# Nanobody substitutions against a Cytophagaceae nucleotidyltransferase domain-containing protein

The target, a nucleotidyltransferase domain-containing protein from Cytophagaceae: MNKYGLDNDVLAEIAAIFEQYPPVSRVVLFGSRAMGTHRPGSDIDLAIEGDDLGLWDIVNLLDALEELDLLYSFDLLNRQNIAEPALIDHINRVGVPIYNRLPVTAS

The starting nanobody, numbered sequentially along the chain: QVQLQESGGGLVEAGGSLRLSCLGSGLTFEDYAMGWFRQAPGKEREFVASIQGIVDFTNYADSVKGRFTISRDNAKNTVYLQMSSLKPEDTAVYYCAGGDYPEPDVWGQGTQVTVSS

Here is the predicted structure of the unmutated complex.
Amino acid sequence: MNKYGLDNDVLAEIAAIFEQYPPVSRVVLFGSRAMGTHRPGSDIDLAIEGDDLGLWDIVNLLDALEELDLLYSFDLLNRQNIAEPALIDHINRVGVPIYNRLPVTAS
Amino acid sequence: QVQLQESGGGLVEAGGSLRLSCLGSGLTFEDYAMGWFRQAPGKEREFVASIQGIVDFTNYADSVKGRFTISRDNAKNTVYLQMSSLKPEDTAVYYCAGGDYPEPDVWGQGTQVTVSS
């Protein structure tokens, strides 16, 4: 169990979902878990980033995350659609990158 | 200026072992996903292994699973590729690479690995 209240196995399962979903380039953990103020039942708050993300990507990824059958609830946002200044400031201050996509092989 | 520099390549007999290192400078290293790629003569560059910065998540090409291990030491800004049970078909230039969207991808200059029979 790390300082976000999630053990490494849980974080690895989450990262594997995004690894298998090419439109996502980066995922940032935010909210109470990123701040260390979470409770055992707190949501896992994720902001995803990428050039071509839309509503269907959010739907598909939430379905995949929920199929992991973890004891956690997920909140998933497209970073590019966030317009609230307080939320943007929060993510910038406390966000933790839990997934980044490697360069593609087409040199 | 962000830079990656590989080292540790060389000539090794089949069945042998070799450890590659990749030193990052100018990076917020722990934010980057890091990986190794390779390119044999006349072939396209292919993925070998990857490791995330904060989350303990690694991935391997099927051709190297069980033989290669990627690791990182964020305090030293270094990524390693431990290669074991080497085969002649592992002969290639090995490249270190990193990504932290939306920053431009970063590539090293490559290090030659040659596996002889």

All structures and binding effects described here are predicted by computation, and none has been measured.

## Trial 1: I54F/Y101H

I54F/Y101H is expected to reduce affinity sharply. In CDR2, phenylalanine rests on target V96 and P97 just as isoleucine does. In CDR3, histidine gains a hydrogen bond to target S25 but gives up tyrosine's packing on E49 and G50 and its hydrogen bond to D51. The shorter reach is a likely cause, although the two substitutions cannot be separated. The starting design remains the parent.

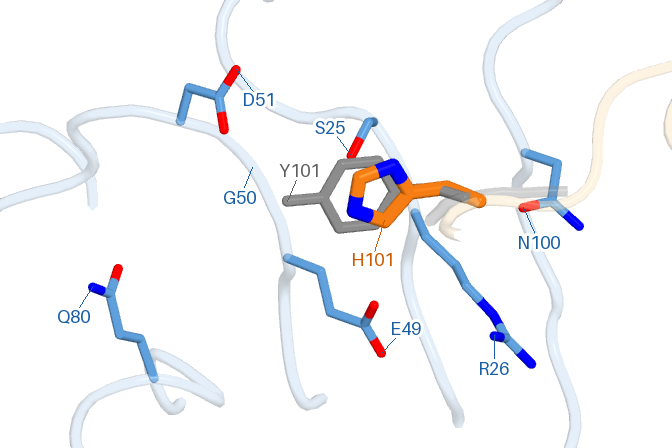
Y101H beside target S25, R26, E49, G50 and D51, with the old side chain gray, the new one orange and the target blue. These views use one predicted model apiece and draw its polar contacts as dashes; some don't hold up in repeat predictions, and the text doesn't count them.

## Trial 2: D100H/Y101Q

The predicted effect of D100H/Y101Q is strongly negative. The parent's D100, in CDR3, forms a salt bridge with target R26 and a hydrogen bond to target N100, whereas histidine only grazes them. Glutamine retains just the S25 packing from tyrosine's many contacts. Two neighboring anchors weaken together, and the pair is dropped.

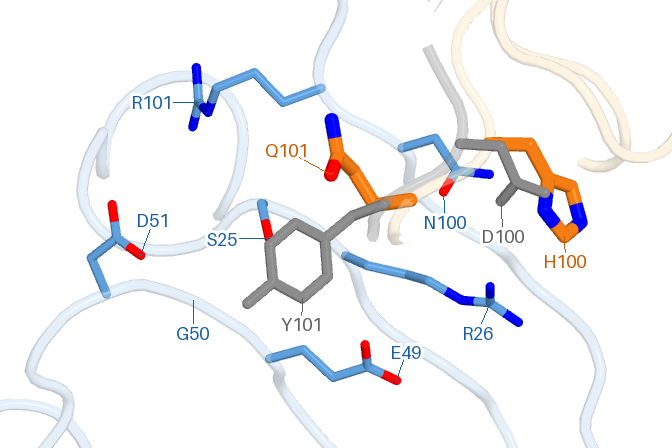
D100H/Y101Q with target S25, R26, E49, D51 and N100.

## Trial 3: Q52I/D100I

Q52I/D100I is expected to be a much weaker binder and is discarded. In the parent, CDR2 residue Q52 lies against target Y99 and hydrogen-bonds to the backbone of target N100. Isoleucine can supply neither that bond nor D100's salt bridge. The variant cannot be placed reliably on the target, so this explanation rests on the parent's contacts.

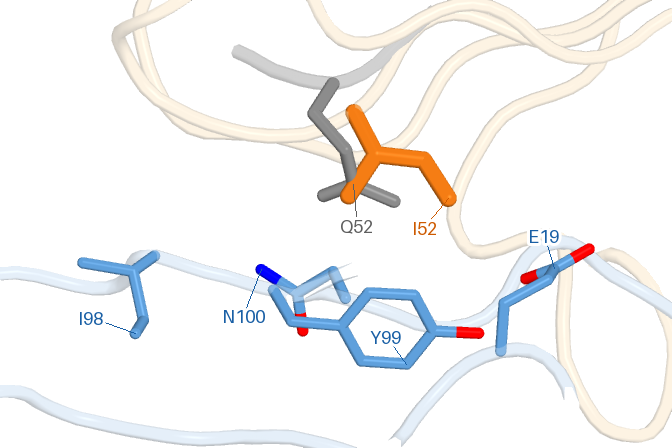
Q52I laid onto the parent's pose, near target I98, Y99 and N100.

## Trial 4: A97L

A97L, at the base of CDR3, is expected to leave affinity essentially unchanged. Leucine packs against target L102 and P103, which alanine scarcely reaches. However, framework residues F37 and W107 lose contact with target T105 and P103, respectively, perhaps offsetting the gain. The parent keeps alanine.

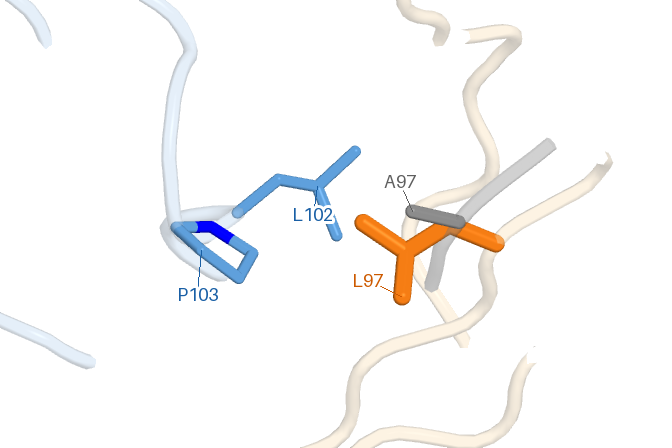
A97L next to target L102 and P103.

## Trial 5: G98D

For G98D the predicted effect is large and negative, so glycine stays. This CDR3 residue only brushes target P103, and the variant has no dependable pose. Aspartate may restrict the loop's backbone or put a charge in nonpolar surroundings, but the contacts do not settle the matter.

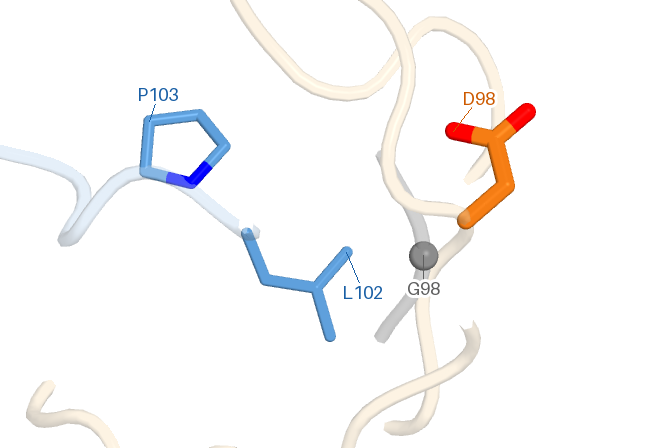
G98D near target L102 and P103.

## Trial 6: F57Y/N59R

The CDR2 pair F57Y/N59R is expected to reduce affinity greatly and is not kept. Arginine replaces asparagine's hydrogen bond to target E19 with a salt bridge. Tyrosine holds on to A15, A16 and E19 on the target helix but loses A12. Elsewhere, binder F37, Y101 and W107 each shed a contact, suggesting a wider shift that the new charge pair cannot repay.

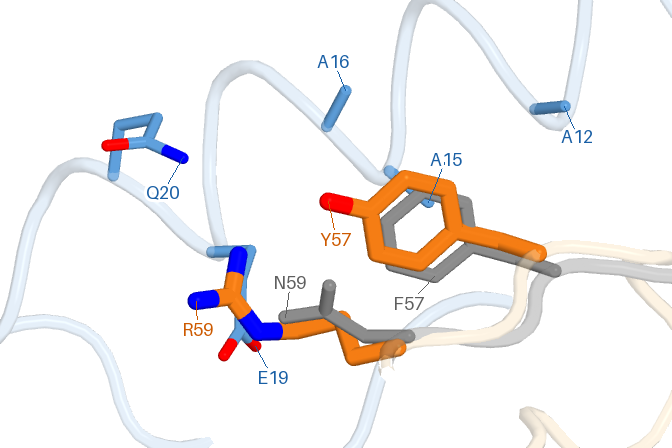
F57Y/N59R against target A12, A15, A16 and E19.

## Trial 7: Q52G

Q52G on its own is expected to be a far weaker binder, and glutamine is retained. Glycine removes the side chain that packs on target Y99 and bonds to the backbone of target N100, and it may also loosen CDR2. No trustworthy pose emerges, which is consistent with Q52 helping to seat the nanobody.

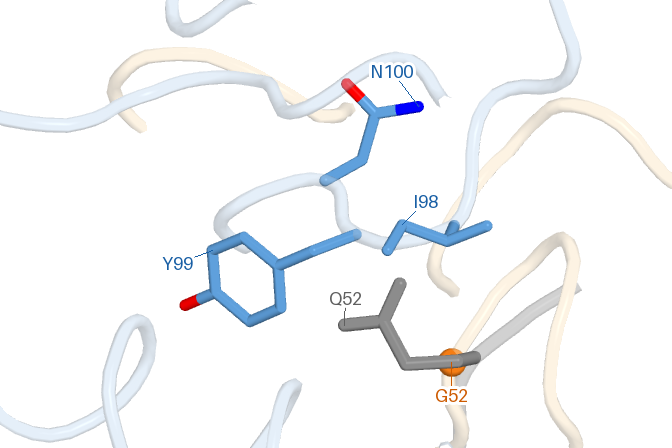
Q52G laid onto the parent's pose, beside target I98, Y99 and N100.

## Trial 8: G99R

G99R is expected to enhance affinity, and this variant becomes the parent. The CDR3 glycine makes only marginal contact with the target. Arginine lies along target R101, L102 and P103 and hydrogen-bonds to the backbone of R101. Its long chain and terminal hydrogen-bond donors appear well suited to this previously underused stretch of loop.

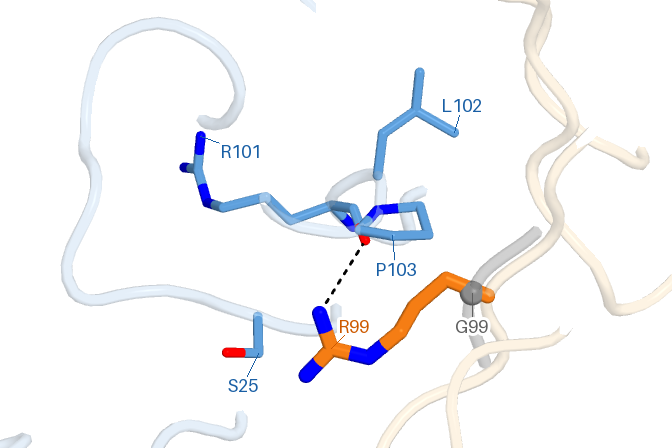
G99R alongside target R101, L102 and P103.

## Trial 9: Y101I

The predicted effect of Y101I is negative. Isoleucine preserves packing on target S25 and R26 and the backbone hydrogen bonds to R26 and N100, but no longer reaches E49, G50 or D51. Binder D31 also loses its backbone bond to target N100, while W107 picks up target T105. Tyrosine stays, its ring and hydroxyl apparently offering more than a short hydrophobe can.

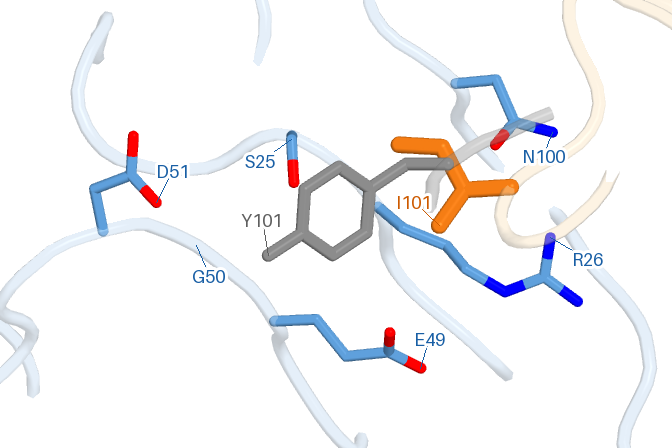
Y101I with target S25, R26, E49, G50, D51 and N100.

## Trial 10: D105E

With D105E, late in CDR3, the predicted effect is neutral. Glutamate touches target P103 as aspartate does, and neither forms a salt bridge with the target. Binder F37 loses target L102, and binder R99 loses its hydrogen bond and P103 packing, surprisingly without an evident cost. The parent is unchanged.

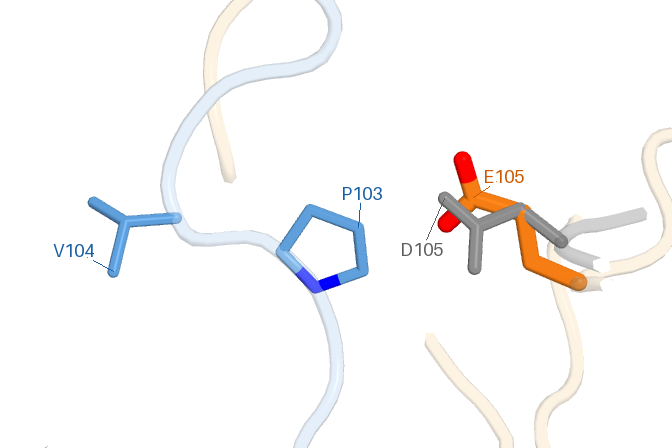
D105E near target P103 and V104.

## Trial 11: A33V/D105V

A33V/D105V is expected to be a stronger binder and becomes the new parent. In CDR1, V33 adds target L102 to alanine's contact with target N100, while binder V105 covers both L102 and P103. Framework F37 and W107 gain target V104 and A106, respectively, although S50 and W107 each lose a contact and Y101 loses its backbone bond to target R26. Nonpolar packing around L102 plausibly explains the improvement, but neither valine can be credited alone.

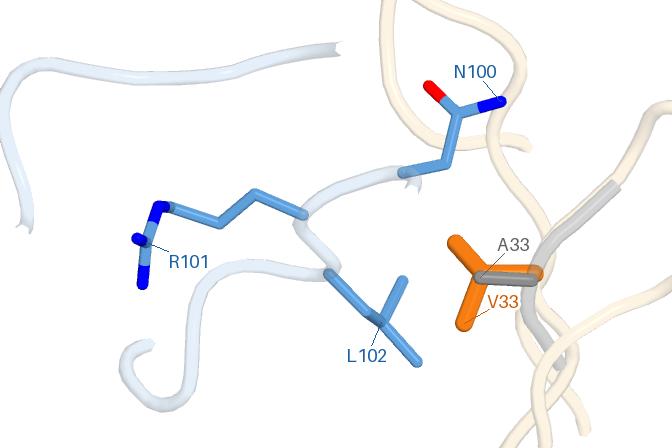
A33V beside target N100, R101 and L102.

## Trial 12: Q52N/D100R

Q52N/D100R is expected to reduce affinity severely and is set aside. Asparagine reproduces glutamine's contacts with target Y99 and N100, though neighboring I54 and V55 change some partners. Arginine loses aspartate's salt bridge and hydrogen bond, and brings a positive charge near target R26. That charge reversal is the likelier culprit, although it is not tested alone.

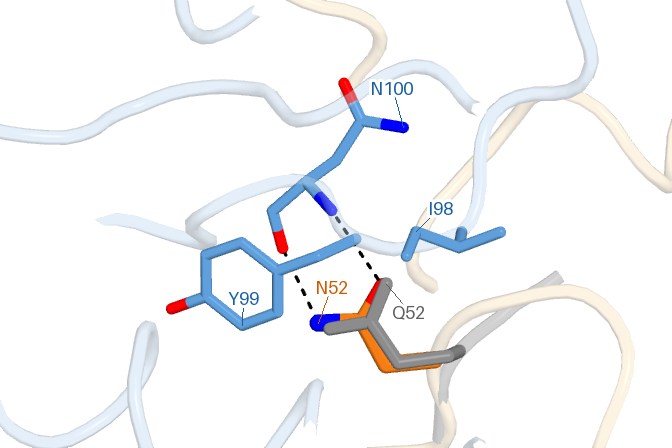
Q52N with target I98, Y99 and N100.

## Trial 13: Q52N/F57R

The predicted effect of Q52N/F57R is strongly negative, and the parent stands. Its F57 spreads across target A12, A15, A16 and E19, a largely nonpolar helical face that probably suits a ring better than a charged chain. Without a reliable pose for the variant, the share due to shortening Q52 remains unknown.

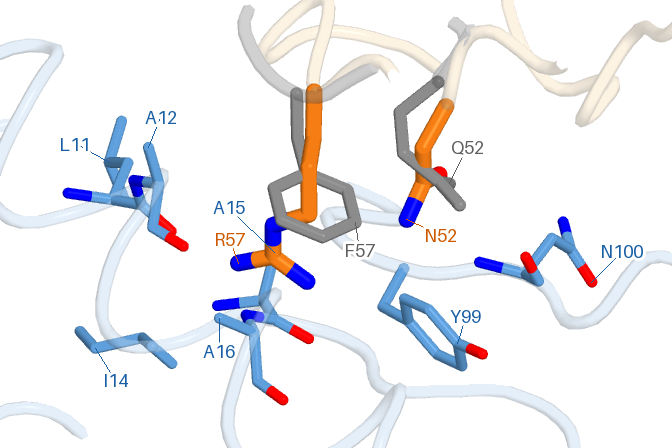
Q52N/F57R laid onto the parent's pose, near target A12, A15, A16, Y99 and N100.

## Trial 14: D100F

D100F is expected to be a weaker binder, so aspartate remains. The ring packs on target R26 but sacrifices the salt bridge and the hydrogen bond to target N100. Next door, binder Y101 regains its backbone bond to R26 while losing its bond to D51. Packing on this arginine seems a poor replacement for pairing with its charge.

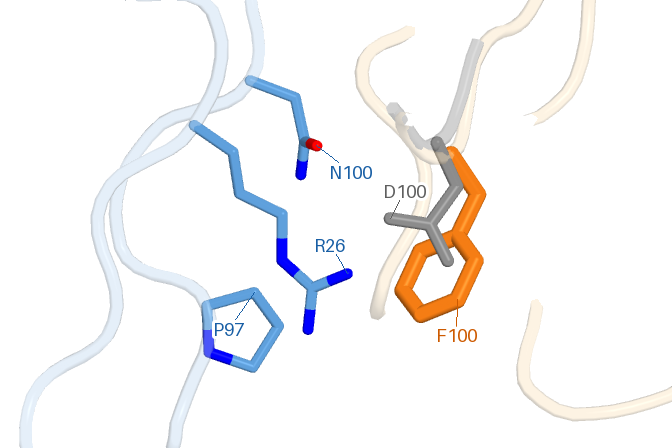
D100F with target R26, P97 and N100.

## Trial 15: G98D

In the current parent, G98D is expected to reduce affinity, less drastically than in trial 5, and is again dropped. Aspartate, like glycine, hardly meets target L102. Binder F37 gains target A106, but I54 loses target V96 and F57 loses A12. These distant changes suggest an indirect effect on how the nanobody sits.

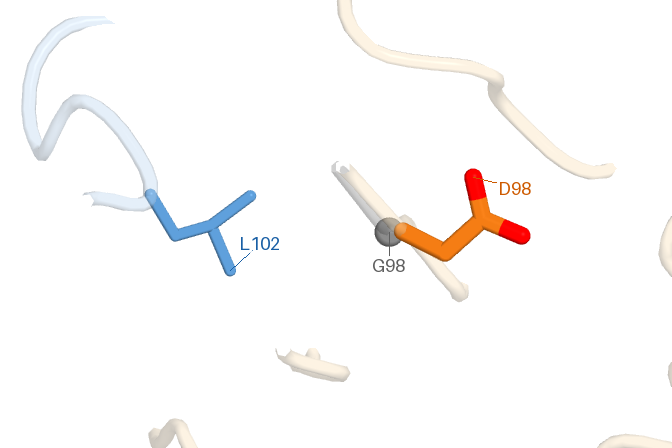
G98D near target L102.

## Trial 16: S50M/V105N

No appreciable change in affinity is expected from S50M/V105N. In CDR2, serine and methionine are both peripheral, skimming target L102 and E19, respectively. Asparagine trades valine's packing for a hydrogen bond to the backbone of target P103, while binder F37 gains P103 and W107 loses A106. The exchanges may roughly balance, and the parent is retained.

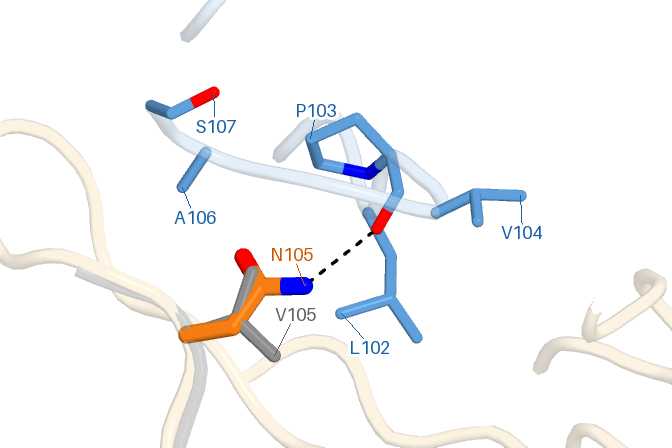
V105N beside target L102, P103, V104 and A106.

## Trial 17: R99K

R99K is expected to bind about as well as the parent, which keeps arginine. Lysine lacks the hydrogen bond to the backbone of target R101 and only grazes the loop, and binder V105 loses target L102. The contacts do not explain this tolerance, but as in trial 10, that hydrogen bond appears dispensable.

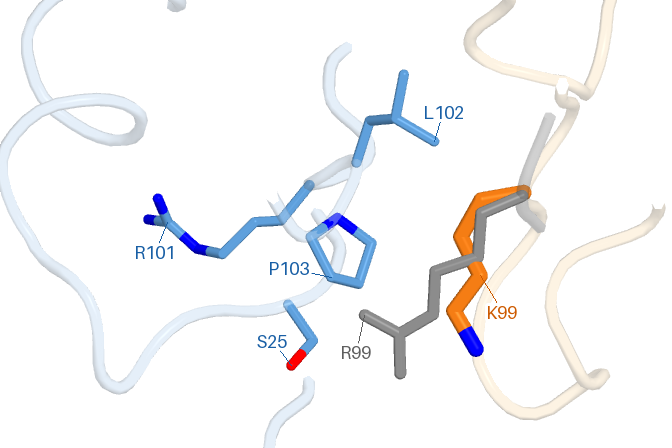
R99K alongside target R101, L102 and P103.

## Trial 18: N59Q

The predicted effect of N59Q is negligible. Glutamine still packs against target E19 but loses asparagine's hydrogen bond, suggesting that this bond contributes little. The substitution is not carried forward.

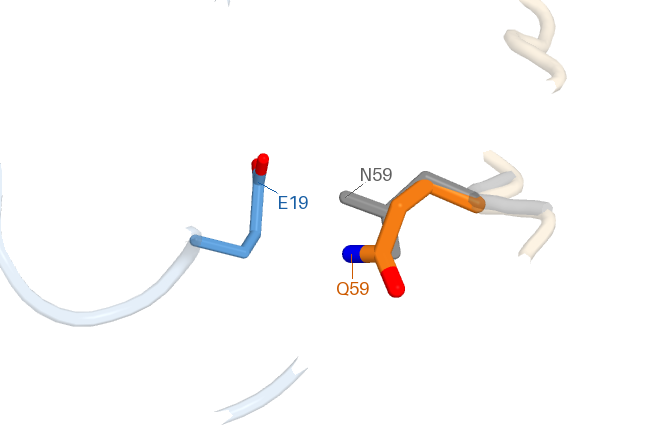
N59Q next to target E19.

## Trial 19: D100Y/Y101F

D100Y/Y101F is expected to reduce affinity and is not adopted. Binder Y100 hydrogen-bonds to target R26 but loses the salt bridge and the bond to target N100. F101 keeps S25, R26 and E49 and adds a backbone bond to R26, yet loses G50 and, lacking a hydroxyl, the bond to D51. Either substitution could account for the decline.

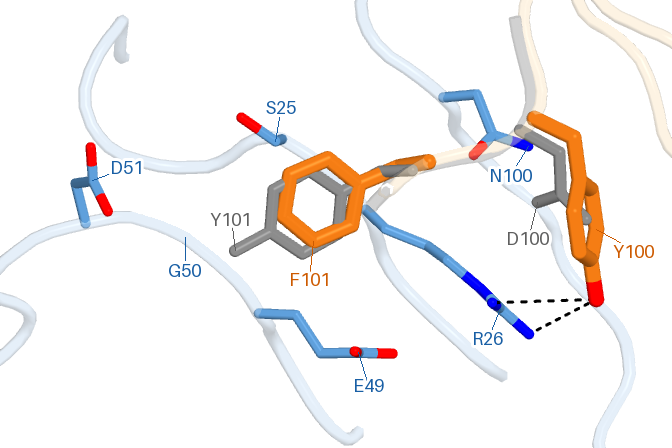
D100Y/Y101F with target S25, R26, E49, G50, D51 and N100.

## What this target wants from a binder

The best design is the parent from trial 11, carrying A33V/G99R/D105V. Its modelled interface is confident, and it is expected to be a much stronger binder than the starting nanobody.

Its sequence: QVQLQESGGGLVEAGGSLRLSCLGSGLTFEDYVMGWFRQAPGKEREFVASIQGIVDFTNYADSVKGRFTISRDNAKNTVYLQMSSLKPEDTAVYYCAGRDYPEPVVWGQGTQVTVSS

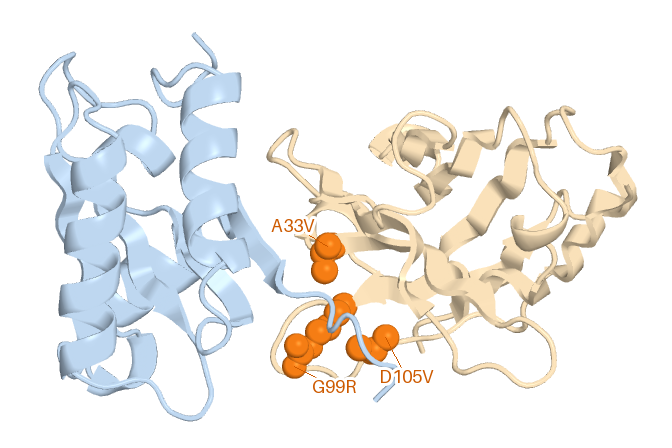
The final complex, with the target pale blue, the binder pale orange and the substituted side chains as orange spheres.

The predictions favor a CDR3 with aspartate at 100, pairing with target R26 and N100, and tyrosine at 101, spanning S25 and R26 to E49, G50 and D51. At binder position 99, arginine improves on glycine, and lysine serves about equally. Valines at 33 and 105, favored as a pair, join framework F37 around target L102, although N105 is tolerated alongside M50.

In CDR2, the favored design keeps Q52 for its contacts with target Y99 and N100, nonpolar I54 and V55 against the V96 to I98 strand, and F57 on the alanine-rich helix. Either amide side chain suits binder position 59.

The predictions argue against removing the negative charge at binder position 100, shortening Y101, stripping the side chain from Q52 or putting aspartate at 98. Arginine at 57 or 59 also fares poorly in the pairs tried, even where it forms a new salt bridge.